# Mutating a minibinder against a pterin diphosphokinase

The target is 2-amino-4-hydroxy-6-hydroxymethyldihydropteridine diphosphokinase from Gammaproteobacteria.

Target sequence: MAQVFVGIGSSINRTKNIQLGIIALQTTFGELAISPVYESEAVGFSGGNFYNLVVSFESQLTAKQIINTLKKIELQQGRPEKAIKFAPRTLDLDLLLHDQLIDNSLDIPRAEILRNAFVLQPLADIAPQLEHPTAQKTYRQLWHDFPKDQQKLWSIETLINC

Starting binder sequence: NRKERYKKLLKQLDKYSDRNSPYKEELKKAAEKFFNSDSPEAKSDLPFAAAKFFVFLSDNGISAKEIKEQLKKFRKLLQ

Folding the sequences together gives this model.
């Protein structure tokens, strides 16, 4: 059994798409630990604000098997119900950690953990005492030392009923 | 026994017979494929169909506590 962490993000119909993603992950992998949800400002002209959170679960699957499963869930949730048209994807599911695995070909530990507040803060919320595999600091320490002035985010009231 | 688990899943869904929904029918179809085949497609379709149905239930007055209990029962039938 490995402890697995997955980043969840959405910028379109955010609450509903995050609910759908969480339930799909619960159905697939079992019970989840769920972080607070954070909102951050979009970068660029056409973006709305993003919601982000981190979930964790235990699994016997390999990191590659989990990545492949996450891609399938993203594709199914990103497809419009309608018409013959394809719509942009509305849900991002990213494997962040698989125990202490270091595998550069899979981008594990995911580089965004150390670069993006919208990954690090929710991760530090649910695993404050776990150490990053290469930085050898806890996520609490990493968040404390993180330069926050250039990445504004704020917690929001959770709307998740699972 | 896969046949028995499928019948139990159908009975679980019948608890919500007063909430007619295309998501329930989609979930029944995905479950039939899952329990009657080992296709990778059936395994990937079922969690999403379940998510749509359980979100529909939440939107239609089913409590978060009941949703959580029903998800646990549902997952157990898929093992």
């Amino acid at each position: 059994m490995a402890q697995v962490f997955v980043g969840i993000g959405s910028s379109i119909n955010r609450t509903k798409n995050i609910q759908l993603g969480i339930i799909a992950l619960q159905t697939t992998f079992g019970e989840l630990a769920i972080s607070p949800v954070y909102e951050s400002e979009a970068v660029g002209f056409s973006g709305g604000n993003f919601y982000n959170l981190v979930v964790s679960f235990e699994s016997q699957l390999t990191a590659k098997q989990i990545i492949n499963t996450l891609k399938k869930i993203e594709l199914q949730q990103g497809r419009p119900e309608k018409a013959i048209k394809f719509a942009p994807r509305t849900l991002d599911l990213d494997l962040l950690l698989h125990d202490q695995l270091i595998d550069n070909s899979l981008d594990i530990p995911r580089a965004e953990i150390l670069r993006n507040a919208f990954v690090l803060q929710p991760l530090a919320d649910i695993a404050p005492q776990l150490e990053h595999p290469t930085a050898q600091k806890t996520y609490r320490q990493l968040w404390h030392d993180f330069p926050k002035d250039q990445q504004k985010l704020w917690s929001i009231e959770t709307l998740i009923n699972c | 026994n896969r046949k028995e688990r499928y019948k139990k899943l159908l009975k679980q869904l019948d608890k919500y017979s007063d909430r007619n929904s295309p998501y329930k029918e989609e979930l029944k179809k995905a479950a039939e494929k899952f329990f009657n085949s080992d296709s990778p497609e059936a395994k990937s379709d079922l969690p999403f169909a379940a998510a749509k149905f359980f979100v529909f239930l939440s939107d239609n007055g089913i409590s978060a506590k009941e949703i959580k209990e029903q998800l646990k029962k549902f997952r157990k039938l898929l093992q």

All structures and outcomes here are computed predictions, not measurements, and real binding may differ.

## Trial 1: R75S

Q: Is the R75S variant predicted to hold the target as well as the starting design, our parent sequence?

A: Yes, about as well. In binder helix 4, Arg75 lies against target Gln26, Thr27 and Gly30. Serine keeps only Gln26 but adds a hydrogen bond to its backbone, while binder Gln79 bonds to the backbone of target Thr27. Polar gains may offset lost packing. The parent sequence stays.

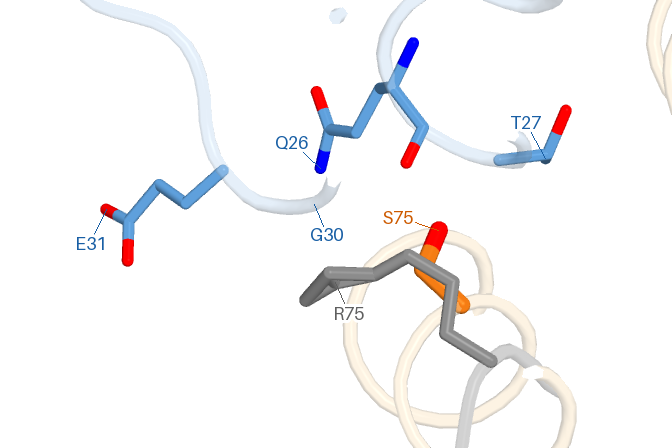
R75S near target Gln26, Thr27 and Gly30, with the old side chain gray, the new one orange and target residues blue. Here and below, any dashes link polar atoms that lie close in one sampled model; a bond that most other predictions lack is treated as absent in the text.

## Trial 2: D59S/L71M

Q: What is the call on D59S/L71M: keep, cut or indifferent?

A: Cut; predicted binding worsens. Binder Asp59, in helix 3, forms a salt bridge with target Lys16, and binder Leu71, in helix 4, packs against target Ile23. Serine lacks the charge and methionine is more flexible than leucine, so either could be responsible. The variant has no reliable placement to inspect.

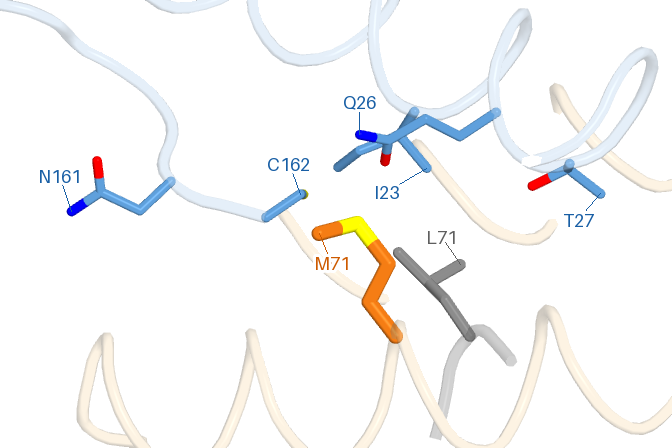
L71M near target Ile23, Gln26 and Cys162.

## Trial 3: P47G/R75Q

Q: Does predicted binding rise after P47G/R75Q?

A: No, it stays flat. Pro47 in binder helix 3 rests on target Thr27 and Thr28, which glycine only grazes. Binder Gln75 trades some of arginine's packing for hydrogen bonds to target Gln26 and Thr27, and binder Glu41 gains a salt bridge with target Lys72. These changes may cancel, and neither mutation is retained.

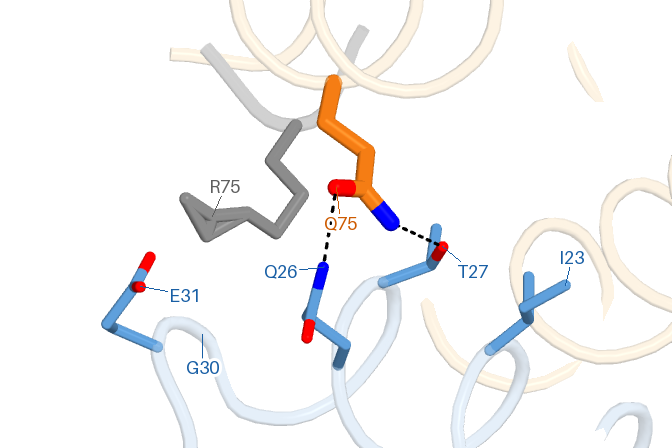
R75Q beside target Gln26, Thr27 and Gly30.

## Trial 4: P40M/F48H

Q: With P40M/F48H, would the binder be expected to grip more firmly?

A: Yes, far more firmly, and this becomes the parent sequence. Both positions are in binder helix 3. Pro40 has no lasting target contact, and Met40 merely brushes target Thr69. His48 keeps phenylalanine's packing on target Gln76 and Gln77 and adds a hydrogen bond to the Gln76 backbone. Binder Ser58 also bonds to target Asn161. A polar ring plausibly suits those glutamines, but this trial cannot divide the credit.

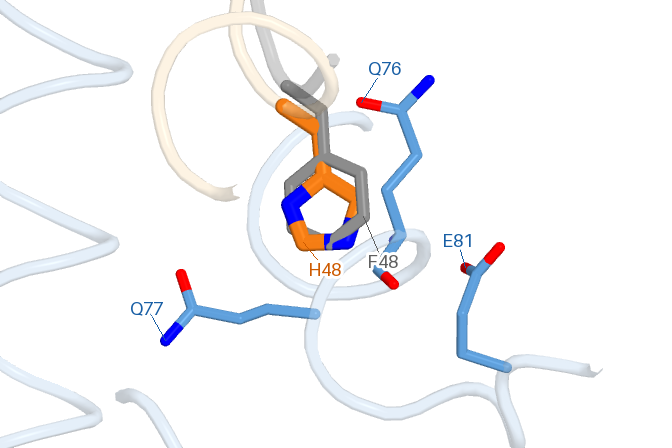
F48H beside target Gln76 and Gln77.

## Trial 5: A51I

Q: Does the A51I variant hold on as well as the parent sequence in the prediction?

A: No, far less well, so it is dropped. Ala51 in binder helix 3 nestles against target Leu20, Ile23 and Ala24. With isoleucine, no dependable bound arrangement emerges. The patch is hydrophobic, but a branched side chain probably needs more room than it offers.

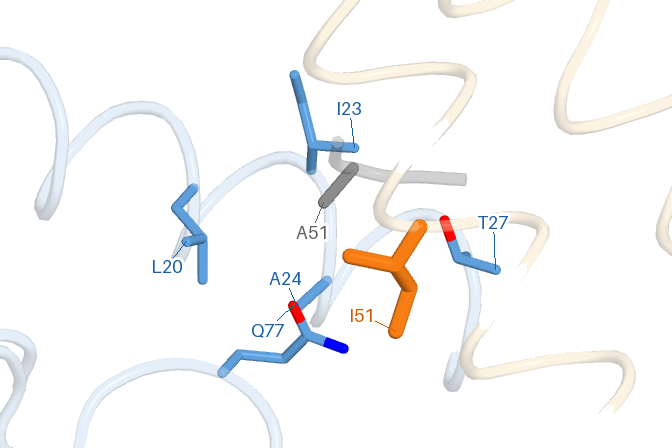
A51I facing target Leu20, Ile23 and Ala24.

## Trial 6: E41R/K52N

Q: Should we keep E41R/K52N, cut it, or be indifferent?

A: Cut it; modelled binding worsens sharply. In binder helix 3, Glu41 makes no persistent target contact and Lys52 only skims target Leu20. Reversing one charge and removing another may upset the electrostatics, but the old contacts do not explain the loss, and the variant's position is uncertain.

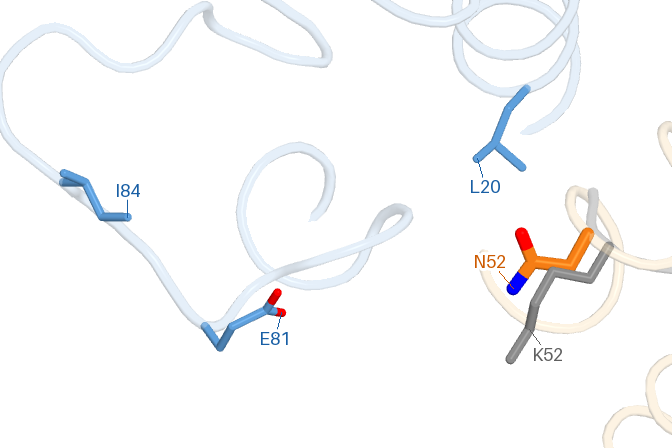
K52N near target Leu20, Glu81 and Ile84.

## Trial 7: A51F

Q: Does computed binding go up with A51F?

A: No, it falls steeply, and binder Ala51 stays. Phenylalanine puts a large ring where a methyl group meets target Leu20, Ile23 and Ala24, and again the binder cannot be placed with confidence. Both a branched and an aromatic replacement fare badly, which points to size as the limit.

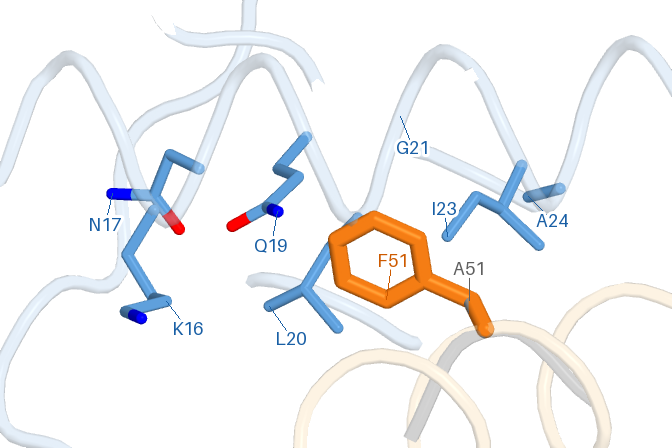
A51F laid onto the earlier design's pose, near target Leu20, Ile23 and Ala24.

## Trial 8: Y23K/L46F

Q: Would Y23K/L46F give a firmer predicted hold?

A: No, a much weaker one, with no trustworthy bound position, so both are discarded. Tyr23 in binder helix 2 has no regular target contact, and Leu46 in helix 3 hardly reaches target Thr27. Interface contacts cannot account for this; disturbed packing within the binder is one possibility.

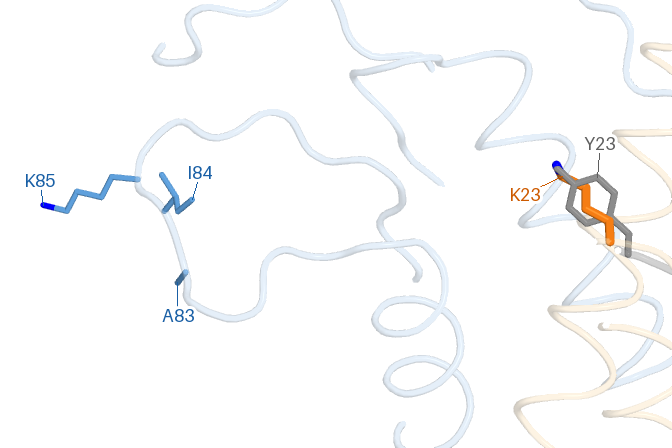
Y23K with target Ala83, Ile84 and Lys85.

## Trial 9: R75V

Q: Is the R75V variant expected to hold on as well as before?

A: Yes, and even better, making it the new parent sequence. Binder Val75 packs against target Gln26 and Gly30 just as arginine does, while binder Ala51 loses its packing on target Ala24. The contacts therefore show no obvious gain. Perhaps a compact nonpolar group covers this spot with less loss of freedom than a long, charged one.

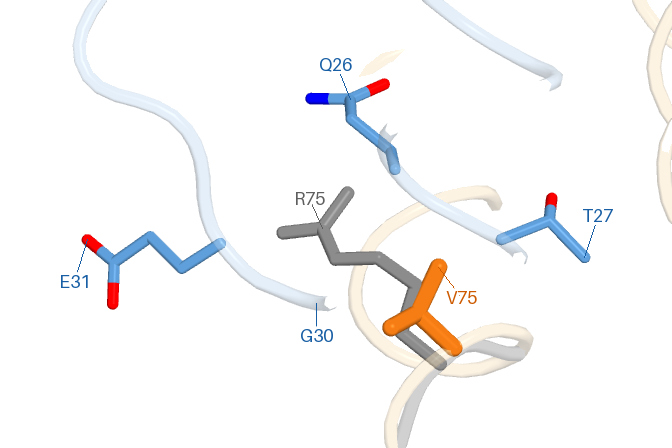
R75V beside target Gln26, Thr27 and Gly30.

## Trial 10: D45F/K52S

Q: Keep, cut or indifferent on D45F/K52S?

A: Cut; predicted binding is much worse. In binder helix 3, Phe45 packs on target Gln76, which Asp45 scarcely meets. However, binder Lys52 forms a salt bridge with target Glu81 in the current parent sequence, and serine gives that up, only brushing target Leu20. Both variants lacking Lys52 do poorly, which suggests its charge matters, although each carries a second mutation.

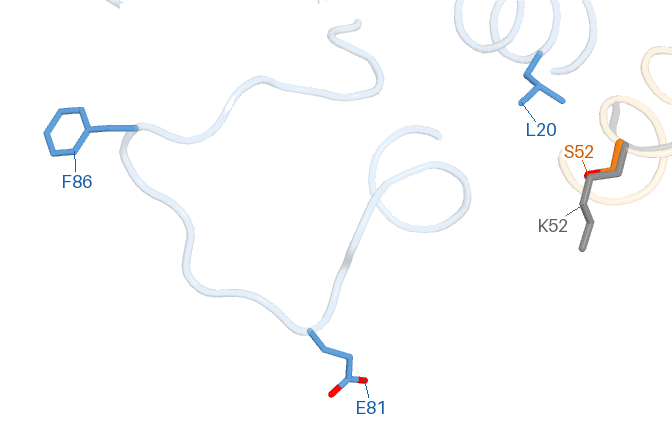
K52S near target Leu20 and Glu81.

## Trial 11: I67L

Q: Does I67L raise modelled binding?

A: Yes, it rises, and Leu67 joins the parent sequence. In binder helix 4, both isomers pack against Asn161 in the target's terminal loop. The gains lie elsewhere: binder Ser44 packs on target Lys72, Ala51 on target Ala24, and Ser58 hydrogen-bonds to target Gln19. Leucine branches farther from the backbone, which may let the binder's helices settle better against the target.

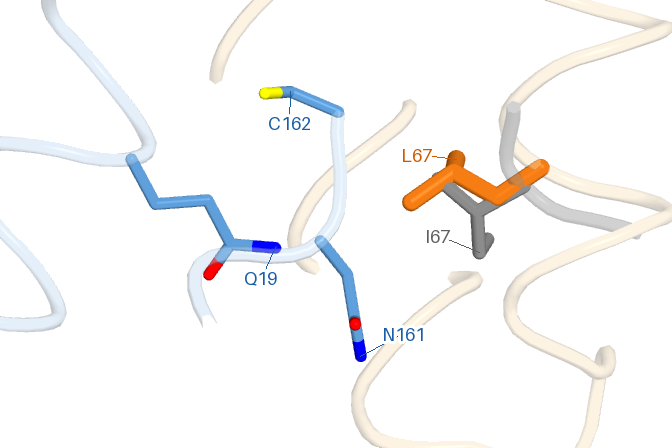
I67L near target Gln19, Asn161 and Cys162.

## Trial 12: D45A

Q: With D45A, would the predicted grip be any firmer?

A: No, about as firm as before, and the parent sequence is unchanged. Aspartate and alanine at binder position 45 both make only glancing contact with target Gln76. The carboxylate appears dispensable, so its removal probably does not explain trial 10, though phenylalanine's bulk still might.

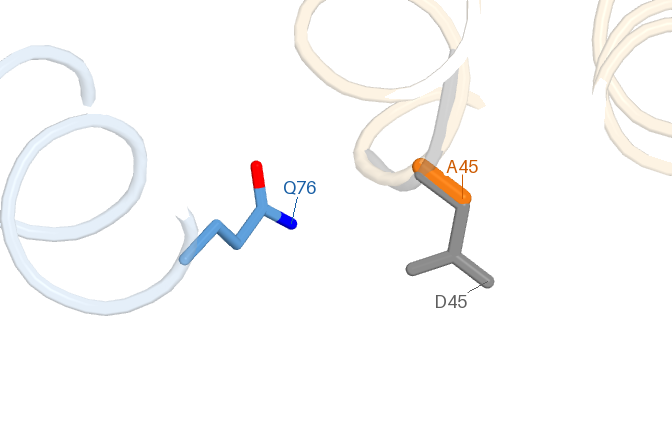
D45A beside target Gln76.

## Trial 13: H48F

Q: Does the H48F variant keep its hold on the target in the model?

A: No, it holds less well, so binder His48 stays. Phenylalanine still packs on target Gln76 and Gln77 but cannot hydrogen-bond to the Gln76 backbone. Binder Ser44 also loses its packing on target Lys72, while binder Lys68 picks up target Cys162. This reversal isolates one mutation from trial 4: histidine contributes in its own right, probably through that hydrogen bond.

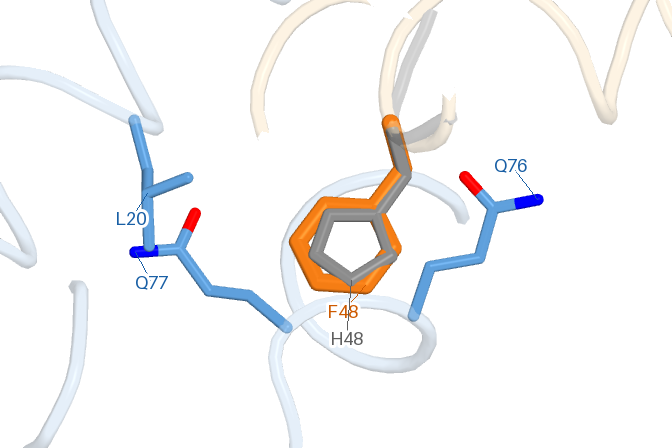
H48F near target Leu20, Gln76 and Gln77.

## Trial 14: S44Y/V55H

Q: How should we call S44Y/V55H: keep, cut or indifferent?

A: Cut; computed binding worsens greatly. Ser44 in binder helix 3 hydrogen-bonds to target Lys72 and, through its backbone, to target Gln76. Tyrosine packs on target Thr69 and Lys72 but loses those bonds. Farther along the helix, His55 keeps valine's contacts with target Lys16, Gln19 and Leu20 and adds Ile23. Meanwhile, binder His48 loses its hydrogen bond and its packing on target Gln77. Either larger side chain may shift the helix.

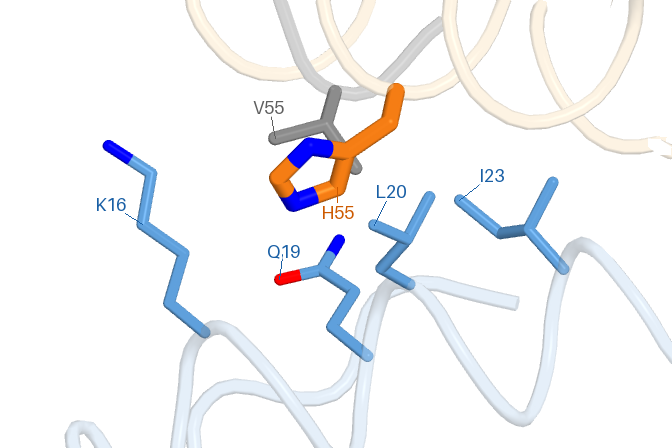
V55H among target Lys16, Gln19, Leu20 and Ile23.

## Trial 15: A50M/V55A

Q: Is binding expected to rise after A50M/V55A?

A: No, it falls a long way, and neither mutation is kept. In binder helix 3, Met50 packs on target Thr27, which alanine only grazes. Ala55 keeps target Leu20 but loses valine's reach to Lys16 and Gln19. Binder Ser44, Ala51 and Leu78 also lose packing. A gap at position 55, crowding at position 50, or both could be to blame.

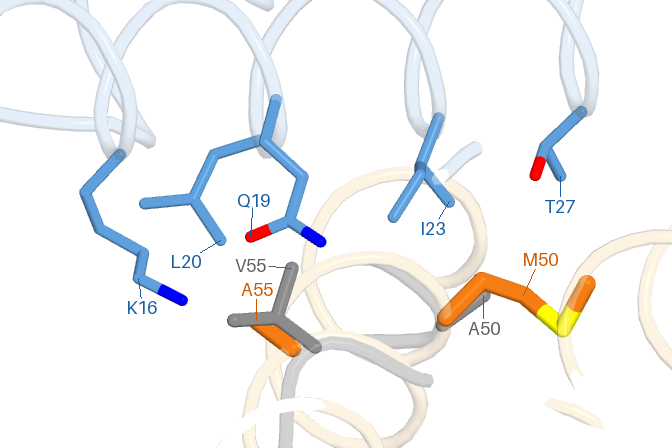
V55A and A50M with target Lys16, Gln19, Leu20, Ile23 and Thr27.

## Trial 16: V75I

Q: Would V75I make the modelled hold firmer?

A: No, it is about the same, so valine remains. Binder Val75 now packs on target Gln26, and isoleucine extends to Thr27 as well, without evident benefit. The site seems to accept either branched nonpolar residue, whereas serine and glutamine, in earlier backgrounds, bring no advance over arginine.

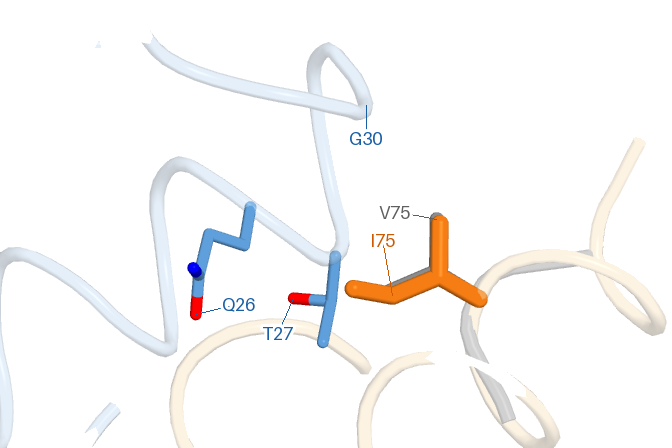
V75I beside target Gln26, Thr27 and Gly30.

## Trial 17: L67W

Q: Is the L67W variant predicted to hold on as well as the parent sequence?

A: No, far less well, and binder Leu67 stays. Tryptophan keeps target Asn161 and reaches Ile23, but binder Ala51 loses target Ala24, Ser58 loses its bond to target Gln19, and Leu71 loses target Cys162. The large ring may wedge the surfaces apart, undoing contacts that arrive with leucine.

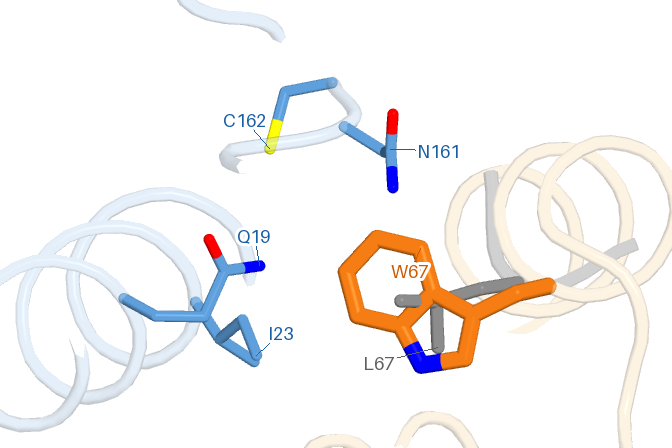
L67W among target Gln19, Ile23, Asn161 and Cys162.

## Trial 18: L9T

Q: What about L9T: keep, cut or indifferent?

A: Indifferent; predicted binding is flat, and the mutation is not adopted. Position 9 lies in binder helix 1, where neither leucine nor threonine has a sustained target contact. Binder Leu46 gains packing on target Thr27, to no apparent effect.

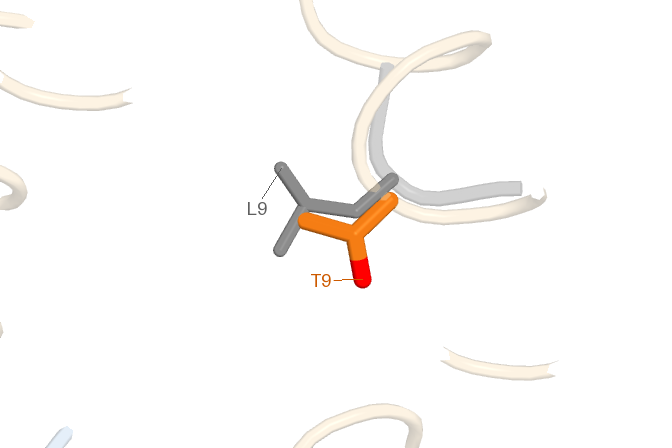
L9T, with no target residue close enough to be drawn.

## What this target wants from a binder

The best design is the parent sequence from trial 11, carrying P40M/F48H/I67L/R75V. It is predicted to bind far better than the starting design, with a confidently modelled interface.

Final binder sequence: NRKERYKKLLKQLDKYSDRNSPYKEELKKAAEKFFNSDSMEAKSDLPHAAAKFFVFLSDNGISAKELKEQLKKFVKLLQ

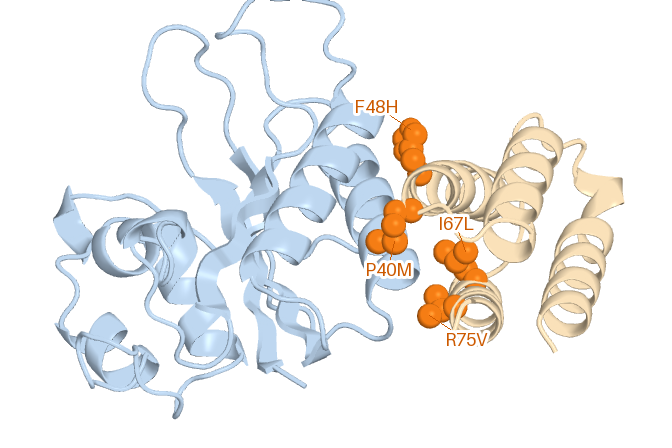
The whole final complex, with the target pale blue, the binder pale orange and side chains that differ from the start as orange spheres.

The predictions favor a close fit along binder helix 3. At its center, position 51 should stay as small as alanine against target Leu20, Ile23 and Ala24, flanked by Pro47 and Val55. Polar contacts secure either side: binder Ser44 with target Lys72 and Gln76, His48 with the Gln76 backbone, Ser58 with Gln19, and Asp59 with Lys16. Of these, only histidine's value is shown by a single mutation. Binder Lys52 also looks worth keeping, though it is never changed alone.

On binder helix 4, the predictions favor medium-sized nonpolar side chains: Leu67 against target Asn161, Leu71 against Ile23 and Cys162, valine or isoleucine at 75 against Gln26, and Leu78 against Thr27.

They disfavor bulk at binder positions 51 and 67 and a ring that cannot hydrogen-bond at 48, while paired mutations urge caution at 44 and 55. A larger side chain that touches more of this target is a poor trade when its neighbors lose their fit.